# A nanobody against the DnaA N-terminal domain

The surface our binder covers is a set of beta strands, the loops beside them and the tail of the chain, with hydrophobic side chains lying among charged and polar ones. It belongs to a DnaA N-terminal domain-containing protein from Rickettsieae, and our sequence may be just one domain of it.

Here is the target: MNLSKQLSSSSTWYKVRESLIKSDGQAIDKSWFSKLEVINEDSVNKKIFIKTKTEFEDSYIRENYLKDLESSFKAQGFSFELVKFSNFNKI

And here is the starting nanobody: EVQLVESGGGLVQPGGSLRLSCAASRFTVGDNEMYWVRQAPGKGLEWVSEIYANSDDAKYPDSVKGRFTISRDNAKNTLYLQMNSLRPEDTAVYYCAAYVVFIRGGRSGVNAYRGQGTLVTVSS

Modelled complex:
Amino acid sequence: MNLSKQLSSSSTWYKVRESLIKSDGQAIDKSWFSKLEVINEDSVNKKIFIKTKTEFEDSYIRENYLKDLESSFKAQGFSFELVKFSNFNKI
Amino acid sequence: EVQLVESGGGLVQPGGSLRLSCAASRFTVGDNEMYWVRQAPGKGLEWVSEIYANSDDAKYPDSVKGRFTISRDNAKNTLYLQMNSLRPEDTAVYYCAAYVVFIRGGRSGVNAYRGQGTLVTVSS
């Protein structure tokens, strides 16, 4: 498991990833969950913001694994938001 | 309000180089994770570079690795993308982008911002 490149403040993300590997297997983790990156963690409000780098990964994870993510975060007492790559607001 | 203003786009021949700039206001480039993304005609957004907050560490997809370099000048609050060995498939509108985290009223969120973009055309 190559979690060492995640933000150092996100020990909860490591626990969520371990839970996802247990429930969905290492092949699914390597293909999909490993591509998620933590943008920030709000430890006070217990919320973690994650993103992908492609629209395809975003769509696939939303369609297939949101409930898995919700369950694993909830087990850690956290909520999450998957920030959509294509939703950059123009300014 | 956060503002991001890209510049430096233009018409360039294959094999050429361009340097894009992104001037930021109302947030600090050095303290935020910053990105370059692009949108080719008729296509979705594609990530082309990422630079970490408070670091010079950067990441690139294989399609641009070795040809593009992201950097920033914190004194000028400006992000750059040096693009070398340009190819026709690099033709796109290029945007600088940031995720800005906020905490309000016991809740937190993330806004994703980009500028208006700058057009790069790689053509003979």

Every structure and every effect on binding I describe is computed, and none is measured. Numbering runs sequentially along each chain, without an antibody scheme. Each round makes substitutions in the binder, starting from the running best, and only an improvement is carried forward.

## The hydrophobic patch and its rim

Round one puts leucine in place of Tyr99, serine in place of Ile103 and proline in place of Val110, all in CDR3, the third binding loop. This variant is predicted to bind less strongly. Beforehand, Tyr99 rests on target Ile39, Lys51, Val83 and Phe88, Val110 on target Phe49 and Val83, and Ile103 hardly reaches the surface. The variant has no reliable pose, so we cannot single out a cause.

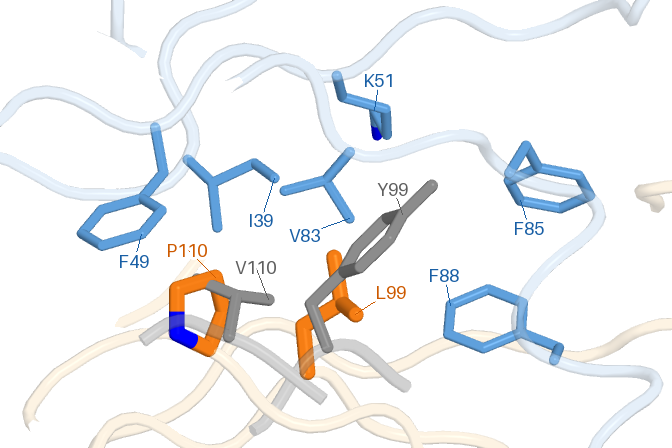
Leucine in place of Tyr99 and proline in place of Val110, with old side chains gray, new ones orange, and target residues including Ile39, Phe49 and Val83 blue. The close-ups each come from a single predicted structure, whose polar contacts are dashed; the description keeps to bonds found in a majority of the models.

Round two tries leucine in place of Tyr99 alone. The modelled interface is plausibly more stable, and we keep it. Leucine holds on to target Ile39, Val83 and Phe88 while releasing Lys51. The binder shifts, gaining a hydrogen bond from its Asp31 backbone to target Asn40 and losing backbone bonds to target Asn89. A compact aliphatic group may fit this patch better than tyrosine's ring.

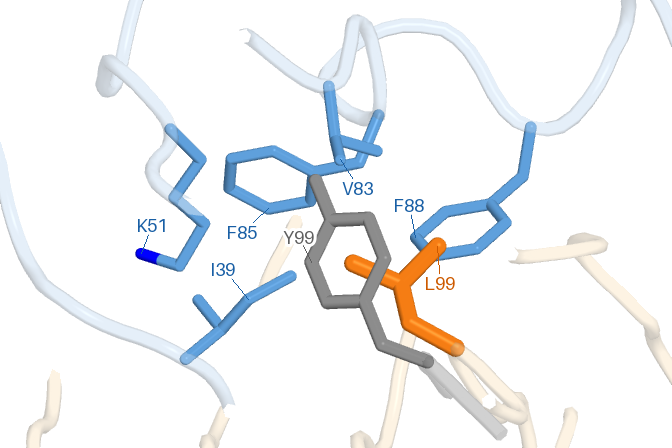
Leucine in place of Tyr99, among target Ile39, Lys51, Val83, Phe85 and Phe88.

Round three puts phenylalanine in place of Glu33, in CDR1. For predicted binding, the result is a loss relative to the running best. The ring keeps contact with target Ile39, reaches Ser4 and removes a negative charge near target Glu37. That sounds helpful, so the contacts explain little, though binder Asp31 does lose its bond to target Asn40.

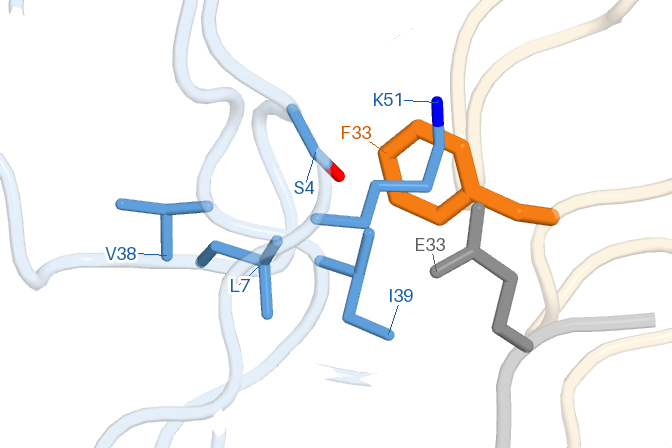
Phenylalanine in place of Glu33, near target Ser4, Ile39 and Lys51.

Round four brings glutamate in place of Tyr52, proline in place of Ala53, and serine in place of both Ile103 and Arg107. Computed binding strength seems far lower than for the running best. Tyr52 lies against target Glu37 and hydrogen-bonds to it, Ile103 meets target Asp42, and the other two only graze the surface. Glutamate might repel target Glu37, but we have no dependable pose to check.

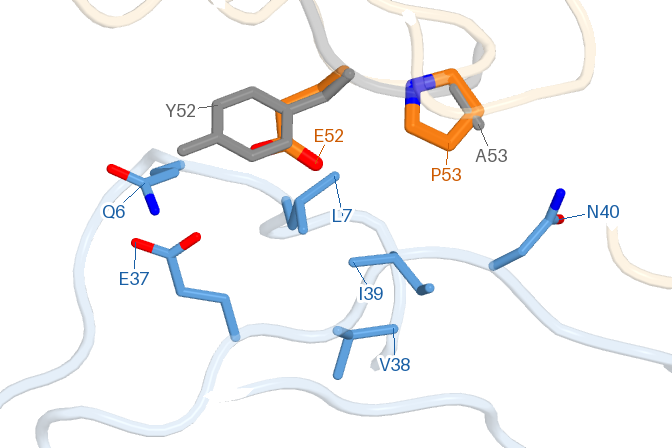
Glutamate in place of Tyr52 and proline in place of Ala53, laid onto the earlier pose near target Glu37, Ile39 and Asn40.

Round five combines phenylalanine in place of Glu33, asparagine in place of Ser108 and threonine in place of Gly109. Predicted affinity rises above the running best, and all three stay. In a shifted pose, Phe33 lies on target Ile39 and Lys51. Ser108's hydrogen bonds to target Asp42 and Lys47 give way to Asn108's bonds to target Asn40 and Asp42, with packing on Phe49. Thr109 only brushes that ring. Since Phe33 loses alone, its company evidently matters.

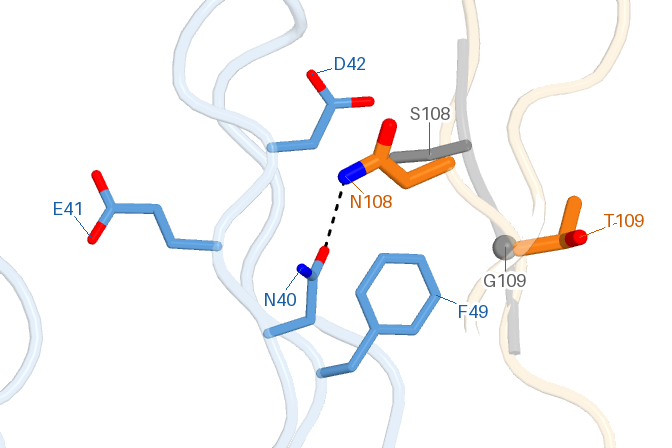
Asparagine in place of Ser108 and threonine in place of Gly109, with the old binder laid onto the new pose near target Asn40, Asp42 and Phe49.

Round six puts glycine in place of Leu99. Judged against the running best, this confers greatly diminished predicted binding. Leucine now touches target Ile39, Lys51 and Phe88, and glycine has no side chain to offer them. No trustworthy pose emerges, presumably because we have hollowed out the interface.

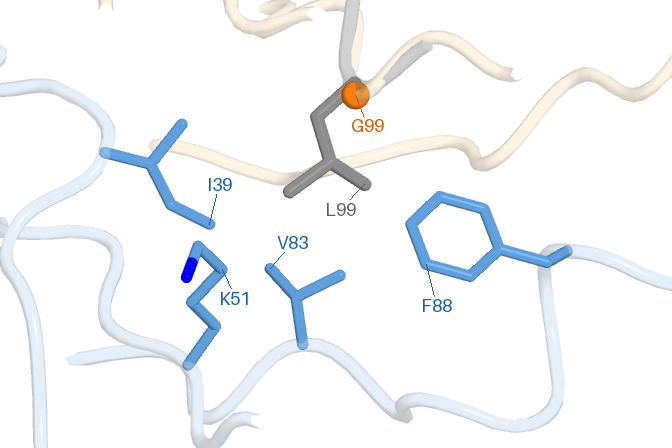
Glycine in place of Leu99, laid onto the earlier pose among target Ile39, Lys51, Val83 and Phe88.

## The polar edge beside CDR3

Round seven has glutamate in place of Tyr52, serine in place of Arg107, threonine in place of Asn108 and leucine in place of Ala112. The variant is expected to bind much less strongly. The first three original residues hydrogen-bond to target Glu37, Asn45 and Asn40 respectively, while Ala112 sits against target Asn87 and Phe88. The variant cannot be placed with confidence, perhaps because so many attachments change together.

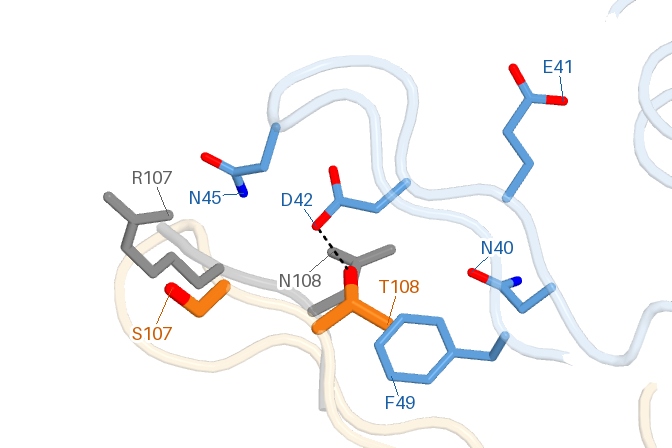
Threonine in place of Asn108 and serine in place of Arg107, beside target Asn40, Asp42 and Asn45.

Round eight uses glutamine in place of Tyr35, methionine in place of Glu50, serine in place of Arg107 and aspartate in place of Asn108. The interface is predicted to be far less stable, with no convincing pose. We remove Tyr35's ring from target Lys51 and Phe88, Glu50's salt bridge to that lysine, and the arginine that reaches target Asn45. Aspartate may also be unwelcome beside the target's acidic Asp42.

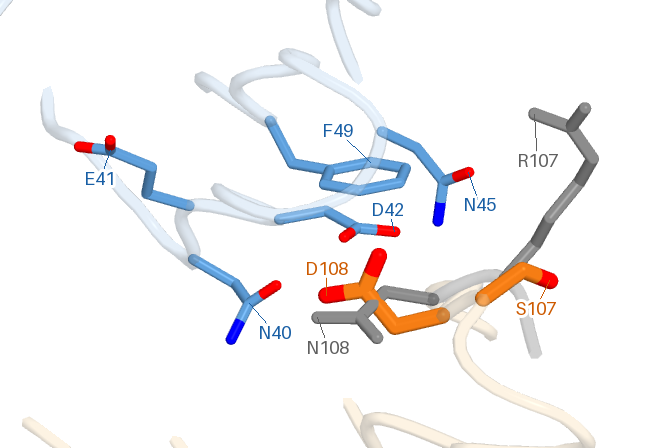
Aspartate in place of Asn108 and serine in place of Arg107, laid onto the earlier pose near target Asn40, Asp42 and Asn45.

Round nine isolates serine in place of Arg107. We look at computed binding and find a loss against the running best. Arginine lies along target Asn45 and hydrogen-bonds to it, whereas serine only skims target Asp42 and Asn45. It is probably too short to do the same job.

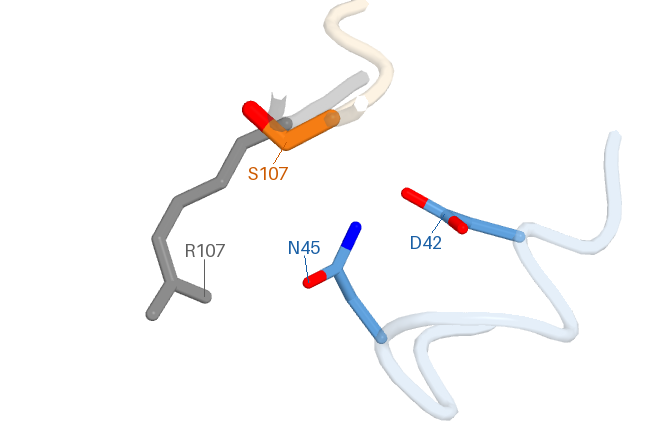
Serine in place of Arg107, beside target Asp42 and Asn45.

Round ten tries proline in place of Arg107. Modelled binding strength seems much lower than for the running best, and the pose is uncertain. Proline cannot supply arginine's hydrogen bond to target Asn45. It also restricts the backbone, which may be why it costs more than serine.

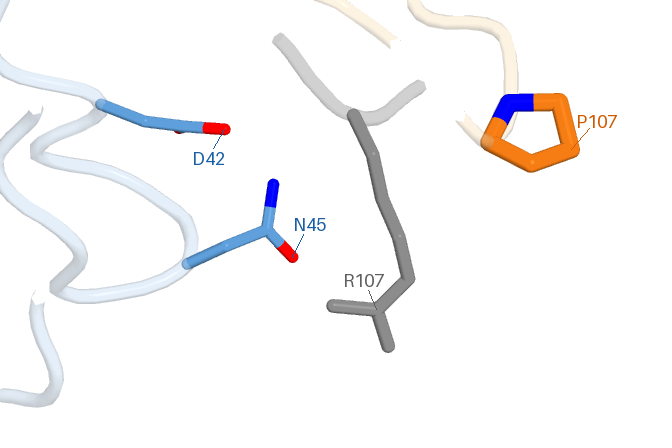
Proline in place of Arg107, laid onto the earlier pose beside target Asp42 and Asn45.

Round eleven restores serine in place of Asn108. Computed affinity climbs above the running best, so serine goes forward. It gives up asparagine's bond to target Asn40, and bonds to target Asp42 through its side chain and Lys47 through its backbone. As the pose shifts, binder Asp31, Leu99 and Val101 regain target Asn40, Val83 and Phe49 respectively, while the hold on target Asn45 loosens. The benefit may come from this whole rearrangement.

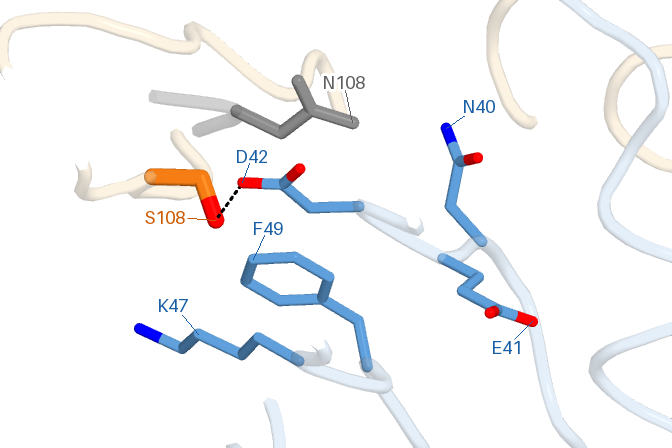
Serine in place of Asn108, near target Asn40, Asp42, Lys47 and Phe49.

## The target's tail and the flanking loops

Round twelve puts phenylalanine in place of Tyr35, alanine in place of Val101, serine in place of Ala112 and arginine in place of Tyr113. Against the running best, the set confers sharply reduced predicted binding. Val101 covers target Asn40 and Phe49, and the others meet target Phe88, Tyr113 only faintly. Poorer hydrophobic packing is a reasonable guess, but there is no reliable new pose.

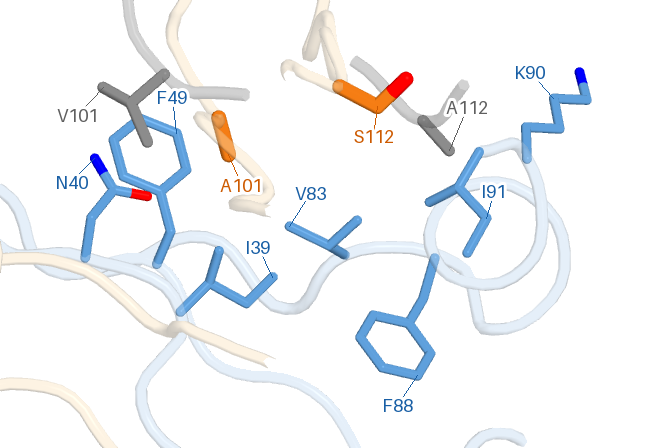
Alanine in place of Val101 and serine in place of Ala112, near target Asn40, Phe49 and Phe88.

Round thirteen takes serine in place of Arg107, asparagine in place of Ser108 and valine in place of Tyr113. This variant is predicted to bind far less strongly. Ser108 bonds to target Asp42 and Lys47, while the other two make only glancing contact. The first two substitutions have each looked unfavorable already, but without a credible pose the size of the loss is unexplained.

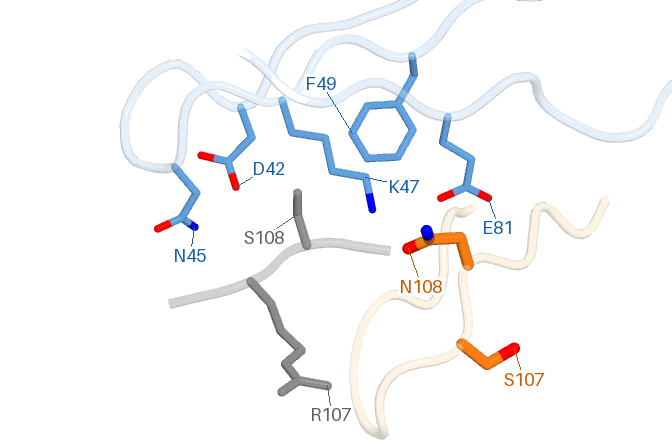
Asparagine in place of Ser108 and serine in place of Arg107, laid onto the earlier pose near target Asp42, Asn45 and Lys47.

Round fourteen puts isoleucine in place of Phe33. The computed interface is plausibly less stable. Phenylalanine spans target Ile39 and Lys51, but isoleucine reaches only the first. Lysine has a long hydrocarbon stem, and a broad ring probably covers it better.

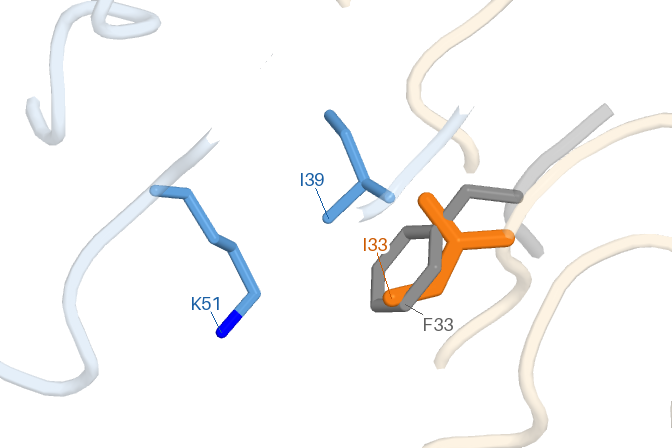
Isoleucine in place of Phe33, beside target Ile39 and Lys51.

Round fifteen tests valine in place of Tyr113 alone. In predicted binding, the result is a large loss relative to the running best. Tyrosine merely grazes target Phe88, and valine makes no lasting contact. The binder moves: its Asp31 loses target Asn40, and its Leu99 leaves target Val83 while gaining a backbone bond to that asparagine. The contacts at the substituted position cannot explain so large an effect.

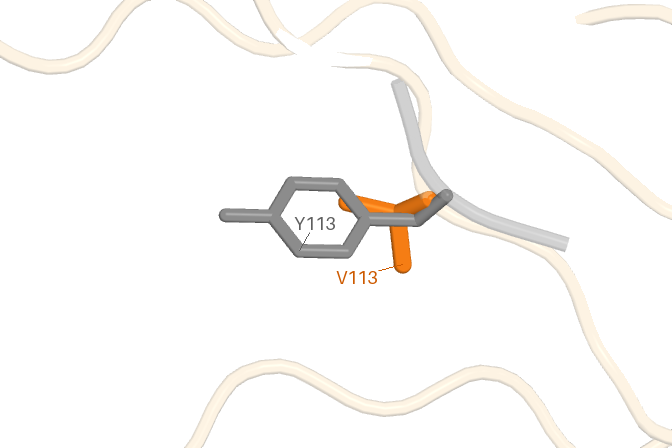
Valine in place of Tyr113, with the old binder laid onto the new pose and no target residue close enough to draw.

Round sixteen places proline in place of Arg107, and glycine in place of Asn54, Thr109 and Asn111. Expected binding strength seems far below the running best, with no dependable pose. Of these residues only Asn54, resting on target Ser4, makes appreciable contact. Proline is already costly alone, and the glycines may loosen the loops.

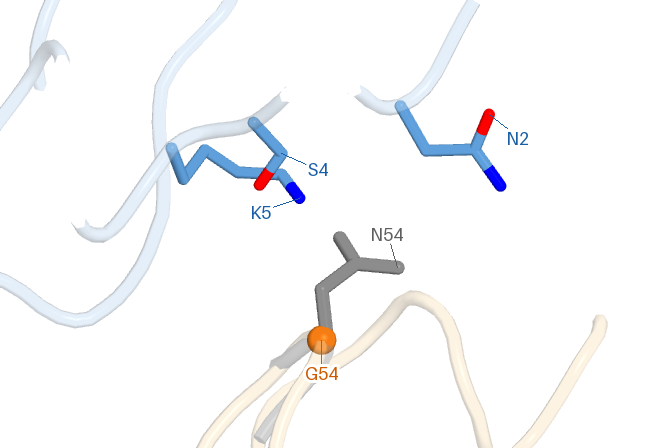
Glycine in place of Asn54, laid onto the earlier pose near target Asn2, Ser4 and Lys5.

Round seventeen brings proline in place of Ala53, arginine in place of Lys59, asparagine in place of Ser108 and valine in place of Tyr113. Predicted affinity rises above the running best, and we keep all four. The pose shifts. Where Lys59 forms a salt bridge with target Glu37, Arg59 lies against target Lys53 and bonds to its backbone. Asn108 trades the bond to target Lys47 for one to Asn40, Val113 now reaches target Ile91, and Pro53 loses alanine's faint contact.

Notice that Asn108 and Val113 each fare worse alone. The new seating may accommodate them, but no single substitution can take the credit.

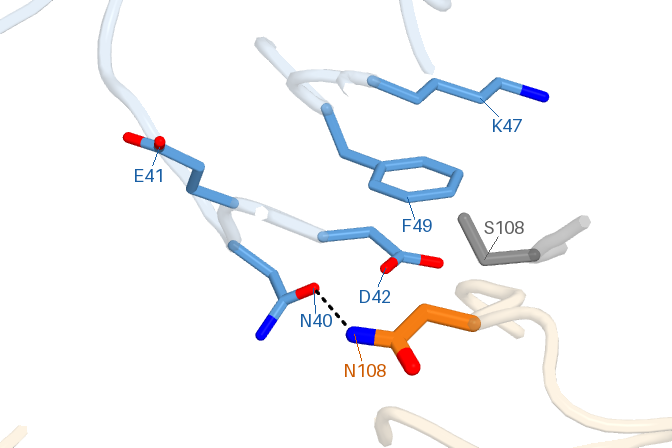
Asparagine in place of Ser108, near target Asn40, Asp42, Lys47 and Phe49.

## The whole interface

That design is the overall best, with a confidently modelled interface and predicted binding far better than at the start. Its changed residues are Phe33, Pro53, Arg59, Leu99, Asn108, Thr109 and Val113.

Here is its sequence: EVQLVESGGGLVQPGGSLRLSCAASRFTVGDNFMYWVRQAPGKGLEWVSEIYPNSDDARYPDSVKGRFTISRDNAKNTLYLQMNSLRPEDTAVYYCAALVVFIRGGRNTVNAVRGQGTLVTVSS

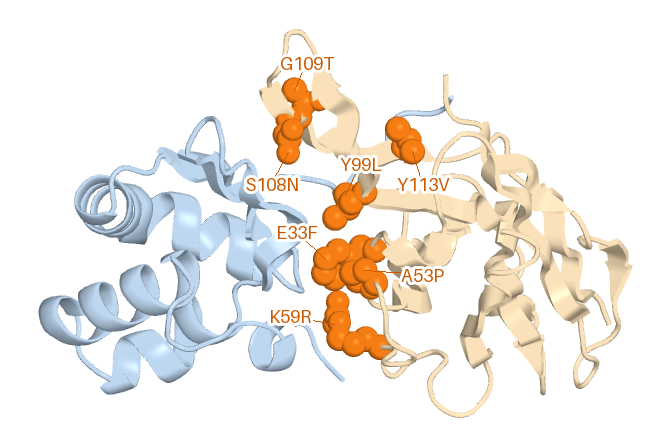
The whole final complex, with the target pale blue, the binder pale orange and side chains that differ from the start as orange spheres.

So what does this target want? At the center, the predictions favor hydrophobic cover: leucine at binder position 99 and, in suitable company, phenylalanine at 33, both over target Ile39 and Lys51. Binder Val110 covers target Phe49 and Val83, while binder residues 112 to 114 hold the tail through packing and backbone hydrogen bonds.

Around the rim, the favored designs keep polar partners: binder Glu50 for target Lys51, Tyr52 for target Glu37, and the long Arg107 for target Asn45. Only the arginine is tested alone. Binder position 108 suits a small, neutral hydrogen-bonding group beside target Asp42, with serine or asparagine preferred depending on the other substitutions.

The predictions argue against glycine at binder position 99, isoleucine at 33, serine or proline at 107, and valine at 113 by itself. More tentatively, they argue against acids at binder positions 52 and 108, where the target presents negative charges of its own.